Side-chain replacements in a minibinder against cyanobacterial acylphosphatase

The target was acylphosphatase from Cyanobacteriota: MEQIRAVIHGTVQGVGFRYHTCQTAQQLKVKGFVRNQPDATVEIVAMGTSDQLKALLHWAHQGPVGARVIGVETEPYVGSAHFDGFTIER

The starting design was a 69-residue minibinder: SGEEAVEELYDDVLDAAPNEKQREFAKRLYREILESGISPEDAVKIILKVMEEFLKEKAEAEKKEKASQ

Structure prediction before any mutation:
């Protein structure tokens, strides 16, 4: 199991990005959360297998209809949180 | 929870609204959804459709405004 943090840049807030990320992660059985950040980006923290996380990130590079993703920055997540599902956070 | 997803989508719909009239429409719609007792899944479908229409309208308005400059 791996844990990542991804920051999504572009026109990504106000377009249903969080909702669709949550739906995709739940379908992939990925745990973690998604939230809007004050700098207009979207943050995804995700825990799953390498294949599950690759699939989630592949989706995030495209985003939902209405989004314009110009970049995805990914790094290992070193937080101490335990996840029970995938949620939208503040 | 499904109710949390509806609430967060509502926030996105308000951001997507192209003008104040459509923003007020979205607020009335959300209130009616909450009072109706329909399932969160059905509520999501309604809200997503409205948001997509708002985003389309906003994008077309921006194109016309830029073309006229």
């Amino acid at each position: 199991m791996e844990q990542i943090r991804a920051v999504i840049h572009g026109t990504v807030q106000g377009v249903g990005f969080r909702y669709h990320t949550c739906q995709t992660a739940q379908q992939l059985k990925v745990k973690g959360f998604v939230r809007n950040q004050p700098d207009a980006t979207v943050e995804i923290v995700a825990m799953g297998t390498s294949d599950q996380l690759k699939a989630l990130l592949h989706w995030a590079h495209q985003g939902p209809v209405g989004a314009r993703v110009i970049g995805v920055e990914t790094e290992p997540y070193v937080g101490s949180a335990h996840f029970d599902g995938f949620t939208i956070e503040r | 929870s499904g109710e949390e997803a509806v609430e967060e989508l509502y926030d996105d719909v308000l951001d997507a609204a192209p003008n104040e009239k459509q923003r007020e429409f979205a607020k009335r719609l959300y209130r009616e959804i909450l009072e109706s007792g329909i399932s969160p899944e059905d509520a999501v479908k309604i809200i997503l459709k409205v948001m997509e229409e708002f985003l389309k309208e906003k994008a077309e308005a921006e194109k016309k405004e830029k073309a006229s400059q």

All structures and effects on binding described here were computed rather than measured, and are best read as plausible estimates.

D12Q, in helix 1 of the binder, was predicted to make binding much weaker. D12 had rested against target G14, hydrogen-bonded to the backbone of target G16 and formed a salt bridge with target R18. The mutant could not be placed reliably on the target, perhaps because the longer, neutral glutamine suited neither the backbone site nor the arginine. The starting sequence remained the working design.

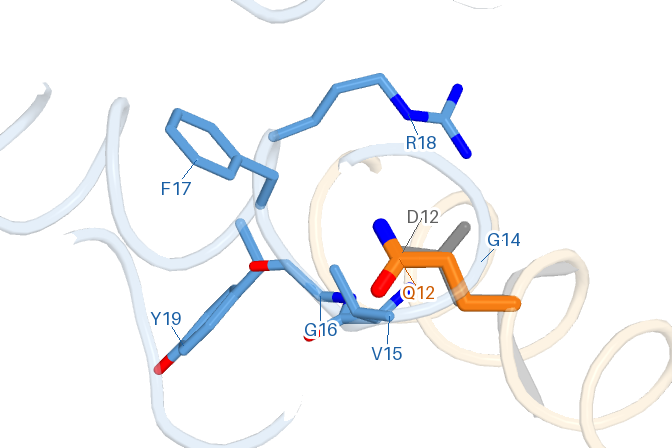
D12Q overlaid on the earlier pose, with the old side chain in gray, the new one in orange and target residues G14 to Y19 in blue. The close-ups each come from a single predicted structure, whose polar contacts are dashed; a bond that most other predictions lack is treated as absent in the text.

Given V44F and L55F in helix 3, the mutant was expected to fall far short of the working design in binding. V44 had contacted target Y19, and L55 target V15. No dependable binding mode emerged, and either ring could have been responsible.

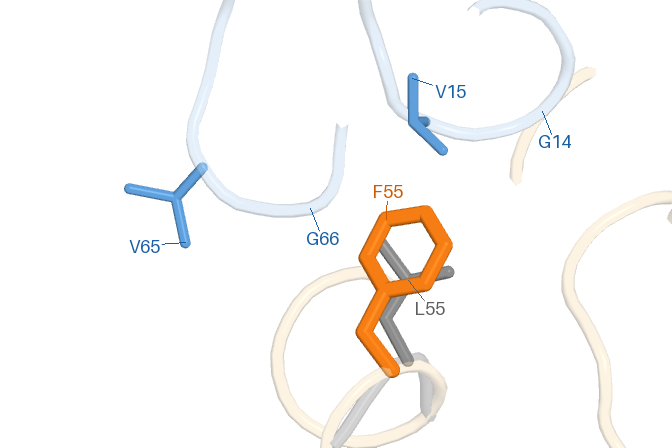
L55F overlaid on the earlier pose, near target G14, V15, V65 and G66.

The helix 1 pair E8D and D12T was judged a large loss for predicted binding. Both original side chains had formed salt bridges with target R18, and E8 had also touched target I88. The mutant's position was uncertain, but removal of the D12 carboxylate was again a plausible cause.

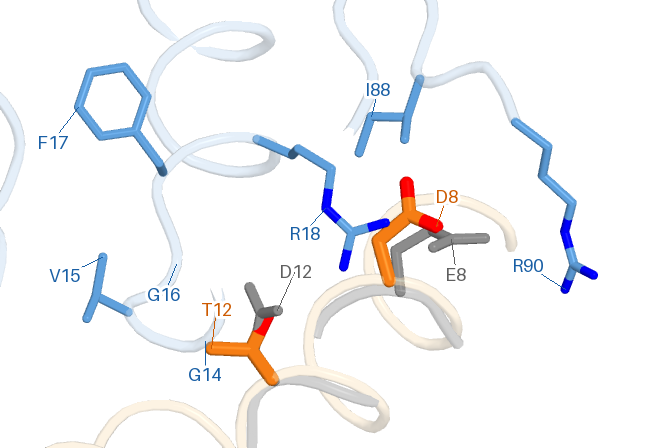
E8D and D12T overlaid on the earlier pose, near target G14 to R18, I88 and R90.

The modelled complex with the L9V mutant was about as tight as that of the working design. Like leucine, valine at this helix 1 position lay against target Y19, suggesting that a smaller aliphatic group sufficed. Binder D11 also gained a salt bridge to target R90, but the replacement was not kept.

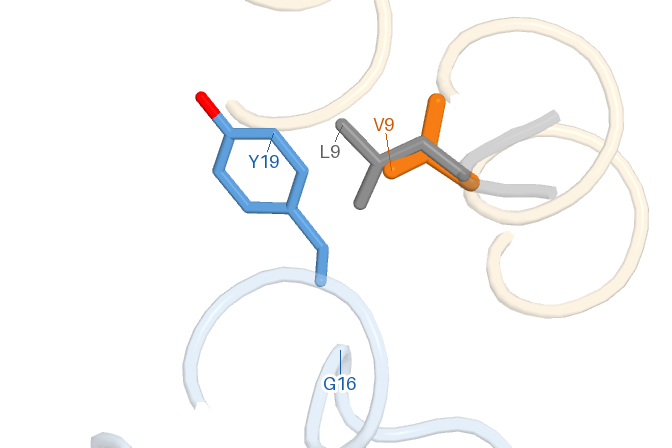
L9V beside target G16 and Y19.

Predicted affinity for the L48F mutant went down sharply. L48, in helix 3, had been another of the side chains surrounding target Y19. With phenylalanine the complex was poorly defined, possibly because a rigid ring did not fit the space that leucine had filled.

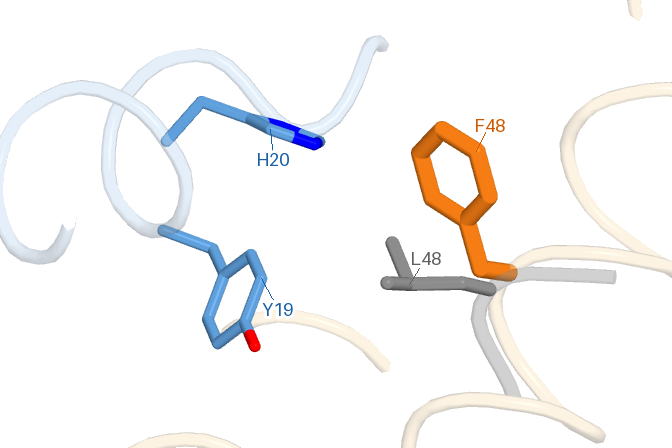
L48F beside target Y19 and H20.

E8V made computed binding much stronger. Valine gave up the salt bridge to target R18 but packed against that residue and target I88, while binder D11 paired with target R90. Since the same pairing had brought no benefit with L9V, the gain probably owed more to nonpolar contact with the isoleucine and the arginine's hydrocarbon stem. This mutant became the working design.

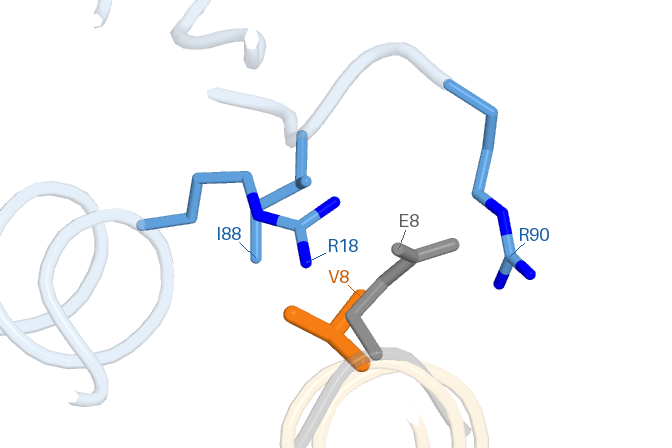
E8V with target R18, I88 and R90.

With D12N and D15H in helix 1, the mutant was expected to bind far less well than the working design. D15 had only grazed target G14, whereas D12 had engaged target G14, G16 and R18. No reliable arrangement was found. Asparagine is close to aspartate in size, so the lost charge at position 12 was a likely factor, although the histidine may have contributed.

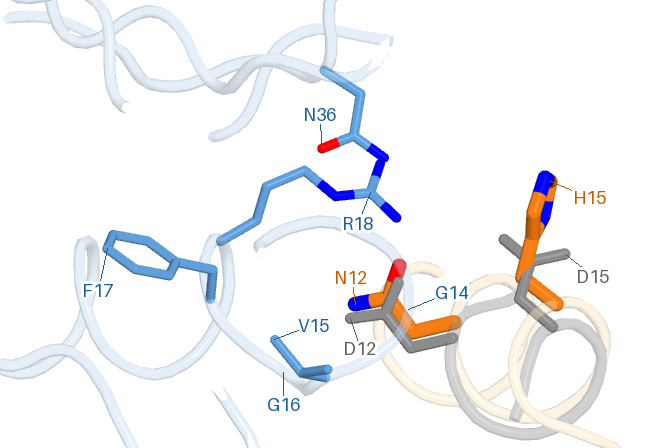
D12N and D15H overlaid on the earlier pose, near target G14 to R18 and N36.

Together, V8I and L55R appeared roughly neutral for predicted binding and were not retained. I8 kept the contacts with target R18 and I88 and also reached R90. R55 lay against target G66 instead of V15, and binder M51 lost contact with target G16. Gains and losses may have cancelled, or both replacements may have mattered little.

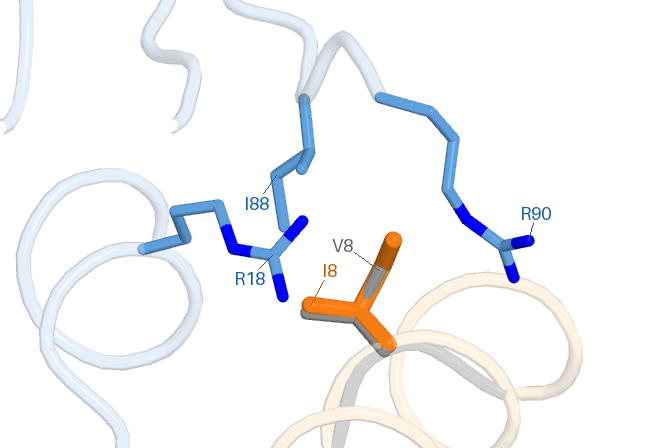
V8I with target R18, I88 and R90.

The complex carrying D11W and L55W was modelled as much less tight than that of the working design. W11 exchanged the salt bridge with target R90 for simple packing. W55 spread across target V15, V65 and G66, while binder M51 again parted from target G16. The broader contact apparently did not offset what was lost, though neither tryptophan could be singled out.

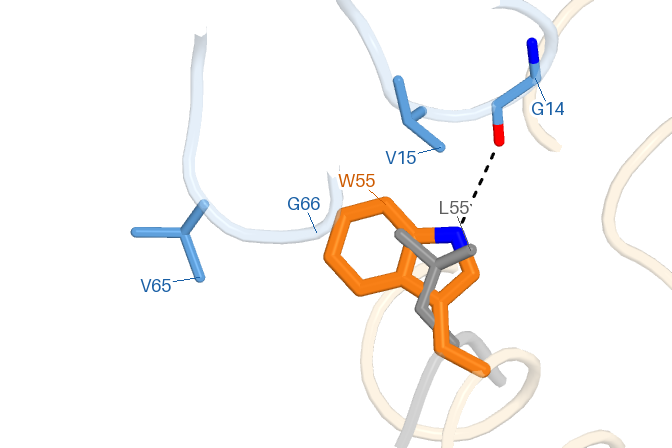
L55W with target G14, V15, V65 and G66.

Computed affinity for the mutant combining L9F and M51A fell steeply. L9 had touched target Y19, and M51 in helix 3 had covered target V15 and G16. The mutant had no trustworthy placement, which could have reflected crowding by the ring, a gap left by alanine, or both.

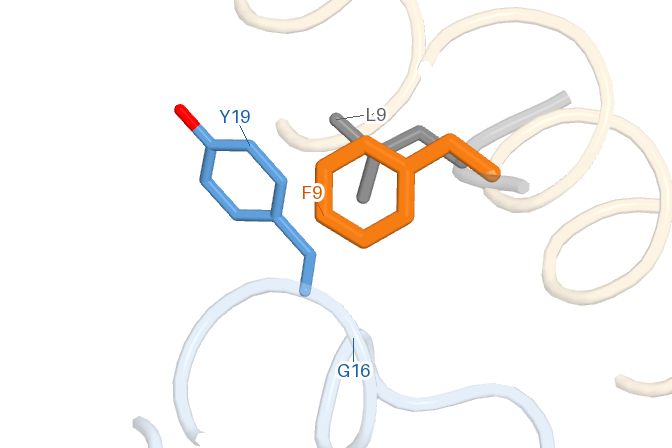
L9F beside target G16 and Y19.

E7P with L9G was predicted to weaken binding greatly. The replacements removed the side chains that had formed a salt bridge with target R90 and packed against target Y19, and the mutant's contacts could not be assigned. Proline and glycine both tend to destabilize helices, so helix 1 itself may have suffered.

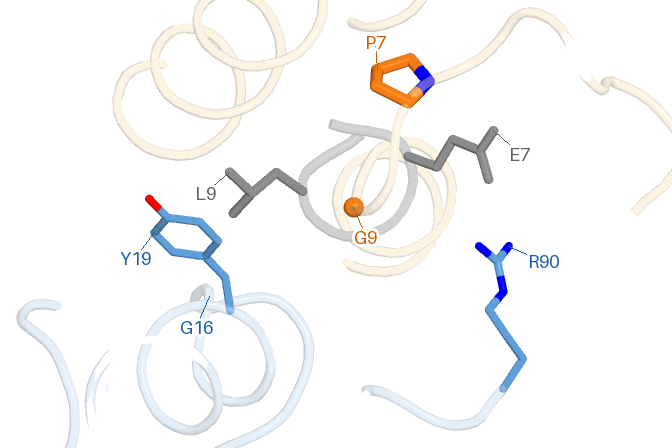
E7P and L9G overlaid on the earlier pose, near target G16, Y19 and R90.

Given D15P, the mutant was expected to trail the working design in binding by a wide margin, and its position on the target was unresolved. Losing the marginal contact between D15 and target G14 hardly explained this. More likely, proline, which lacks a backbone amide hydrogen, distorted helix 1 one turn from D12.

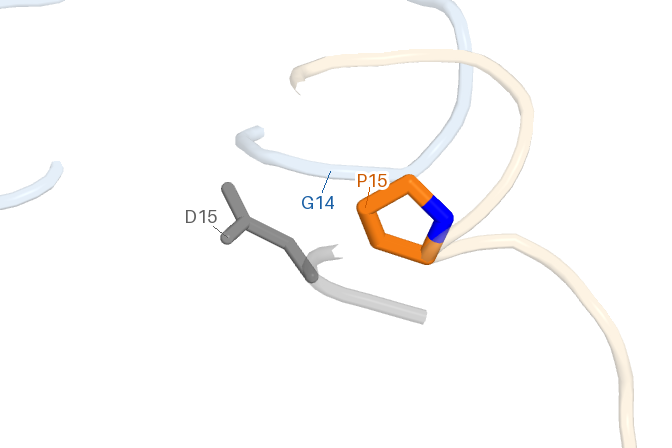
D15P beside target G14.

D15M amounted to a gain for predicted binding. Where aspartate had scarcely reached target G14, methionine lay against both Q13 and G14. Its longer, flexible, uncharged side chain presumably followed this target loop while remaining compatible with the helix. D15M joined E8V in the working design.

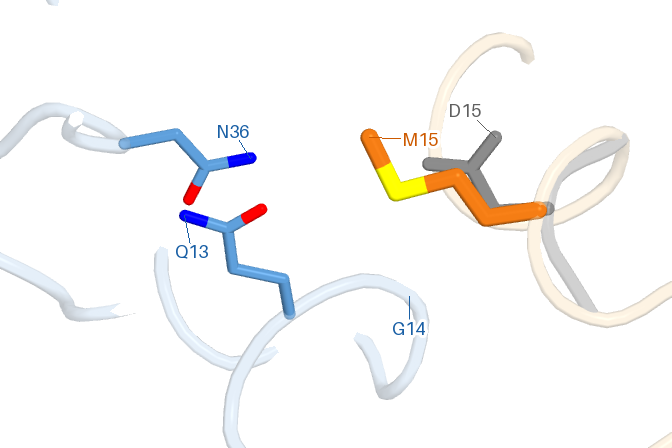
D15M with target Q13, G14 and N36.

The complex containing S1V and D11W was predicted to be less tight than that of the working design. Position 1, at the binder's N-terminus, made no persistent target contact before or after. W11 made none either, so loss of the salt bridge from D11 to target R90 was the likelier explanation.

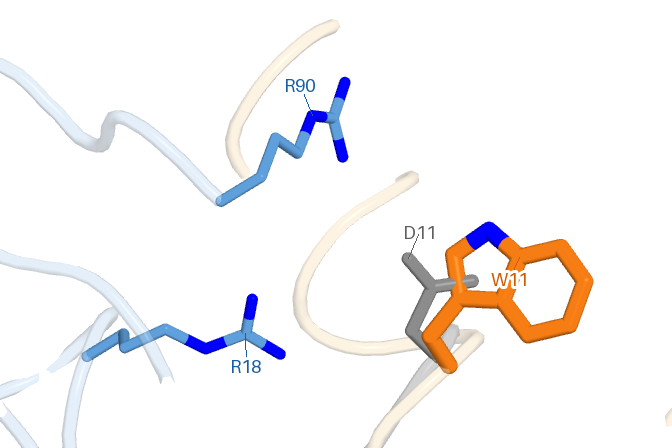
D11W with target R18 and R90.

Predicted affinity for the mutant with D11E and I47L went up. E11 formed salt bridges with both target R18 and R90, where the shorter aspartate had reached only R90. Position 47, in helix 3, had no lasting target contact in either form. The added reach of glutamate was therefore the more evident explanation, although an effect of L47 within the binder was not excluded. Both replacements were carried forward.

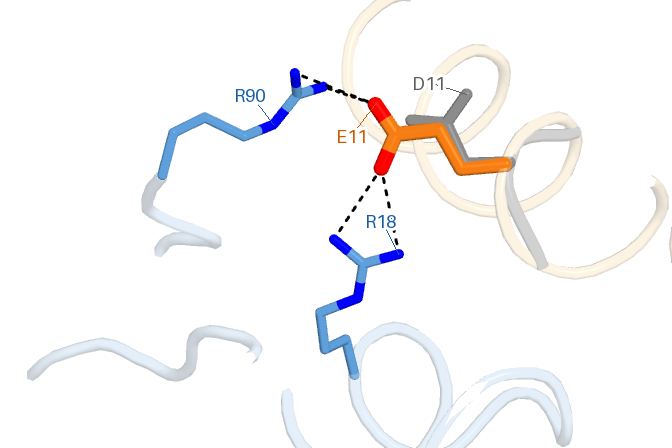
D11E with target R18 and R90.

V44L made modelled binding weaker and was not kept. Leucine still touched target Y19, and binder D12 even gained packing against target G16, so the contacts did not account for the decline.

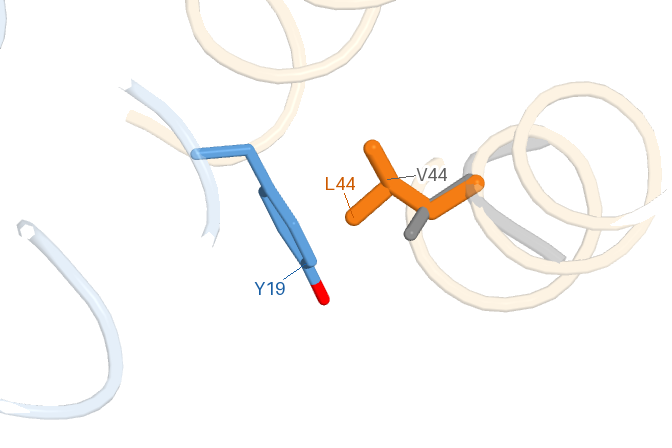
V44L beside target Y19.

The best design overall carried E8V, D11E, D15M and I47L, and was predicted to bind far better than the start, with a confidently modelled interface. Its sequence was: SGEEAVEVLYEDVLMAAPNEKQREFAKRLYREILESGISPEDAVKILLKVMEEFLKEKAEAEKKEKASQ

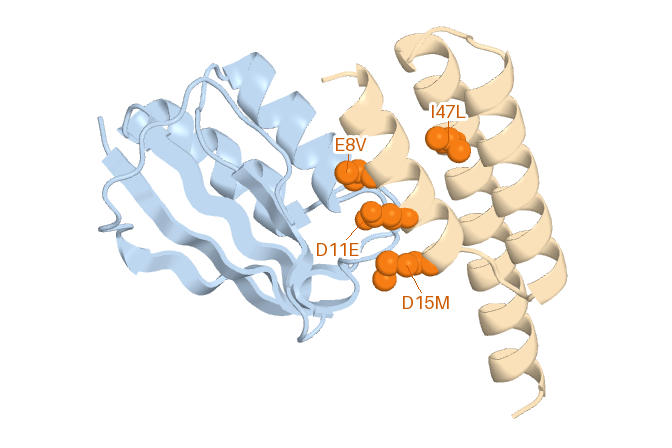
The final complex, with the target in pale blue, the binder in pale orange and the side chains changed by E8V, D11E, D15M and I47L as orange spheres.

Taken together, the predictions favored a binder whose helix 1 placed acidic and nonpolar side chains at distinct sites. Aspartate at position 12 hydrogen-bonded to the backbone of target G14 and G16 in the final complex and paired with target R18, and every mutant that replaced it fared much worse. Glutamates at positions 7 and 11 complemented target R90, with E11 also reaching R18. Position 8 was better served by a branched nonpolar residue against target R18 and I88 than by another acid, and position 15 by methionine along target Q13 and G14.

Around target Y19, the predictions favored the aliphatic binder residues A5, L9, V44 and L48, with valine tolerated at position 9 and preferred to leucine at 44. Binder M51 and L55 supplied nonpolar cover for target V15. The changes to avoid were removal of the D12 carboxylate, helix-breaking residues in helix 1, and large aromatic side chains at positions 9, 11, 44, 48 and 55, although among the aromatic replacements only L48F was assessed alone.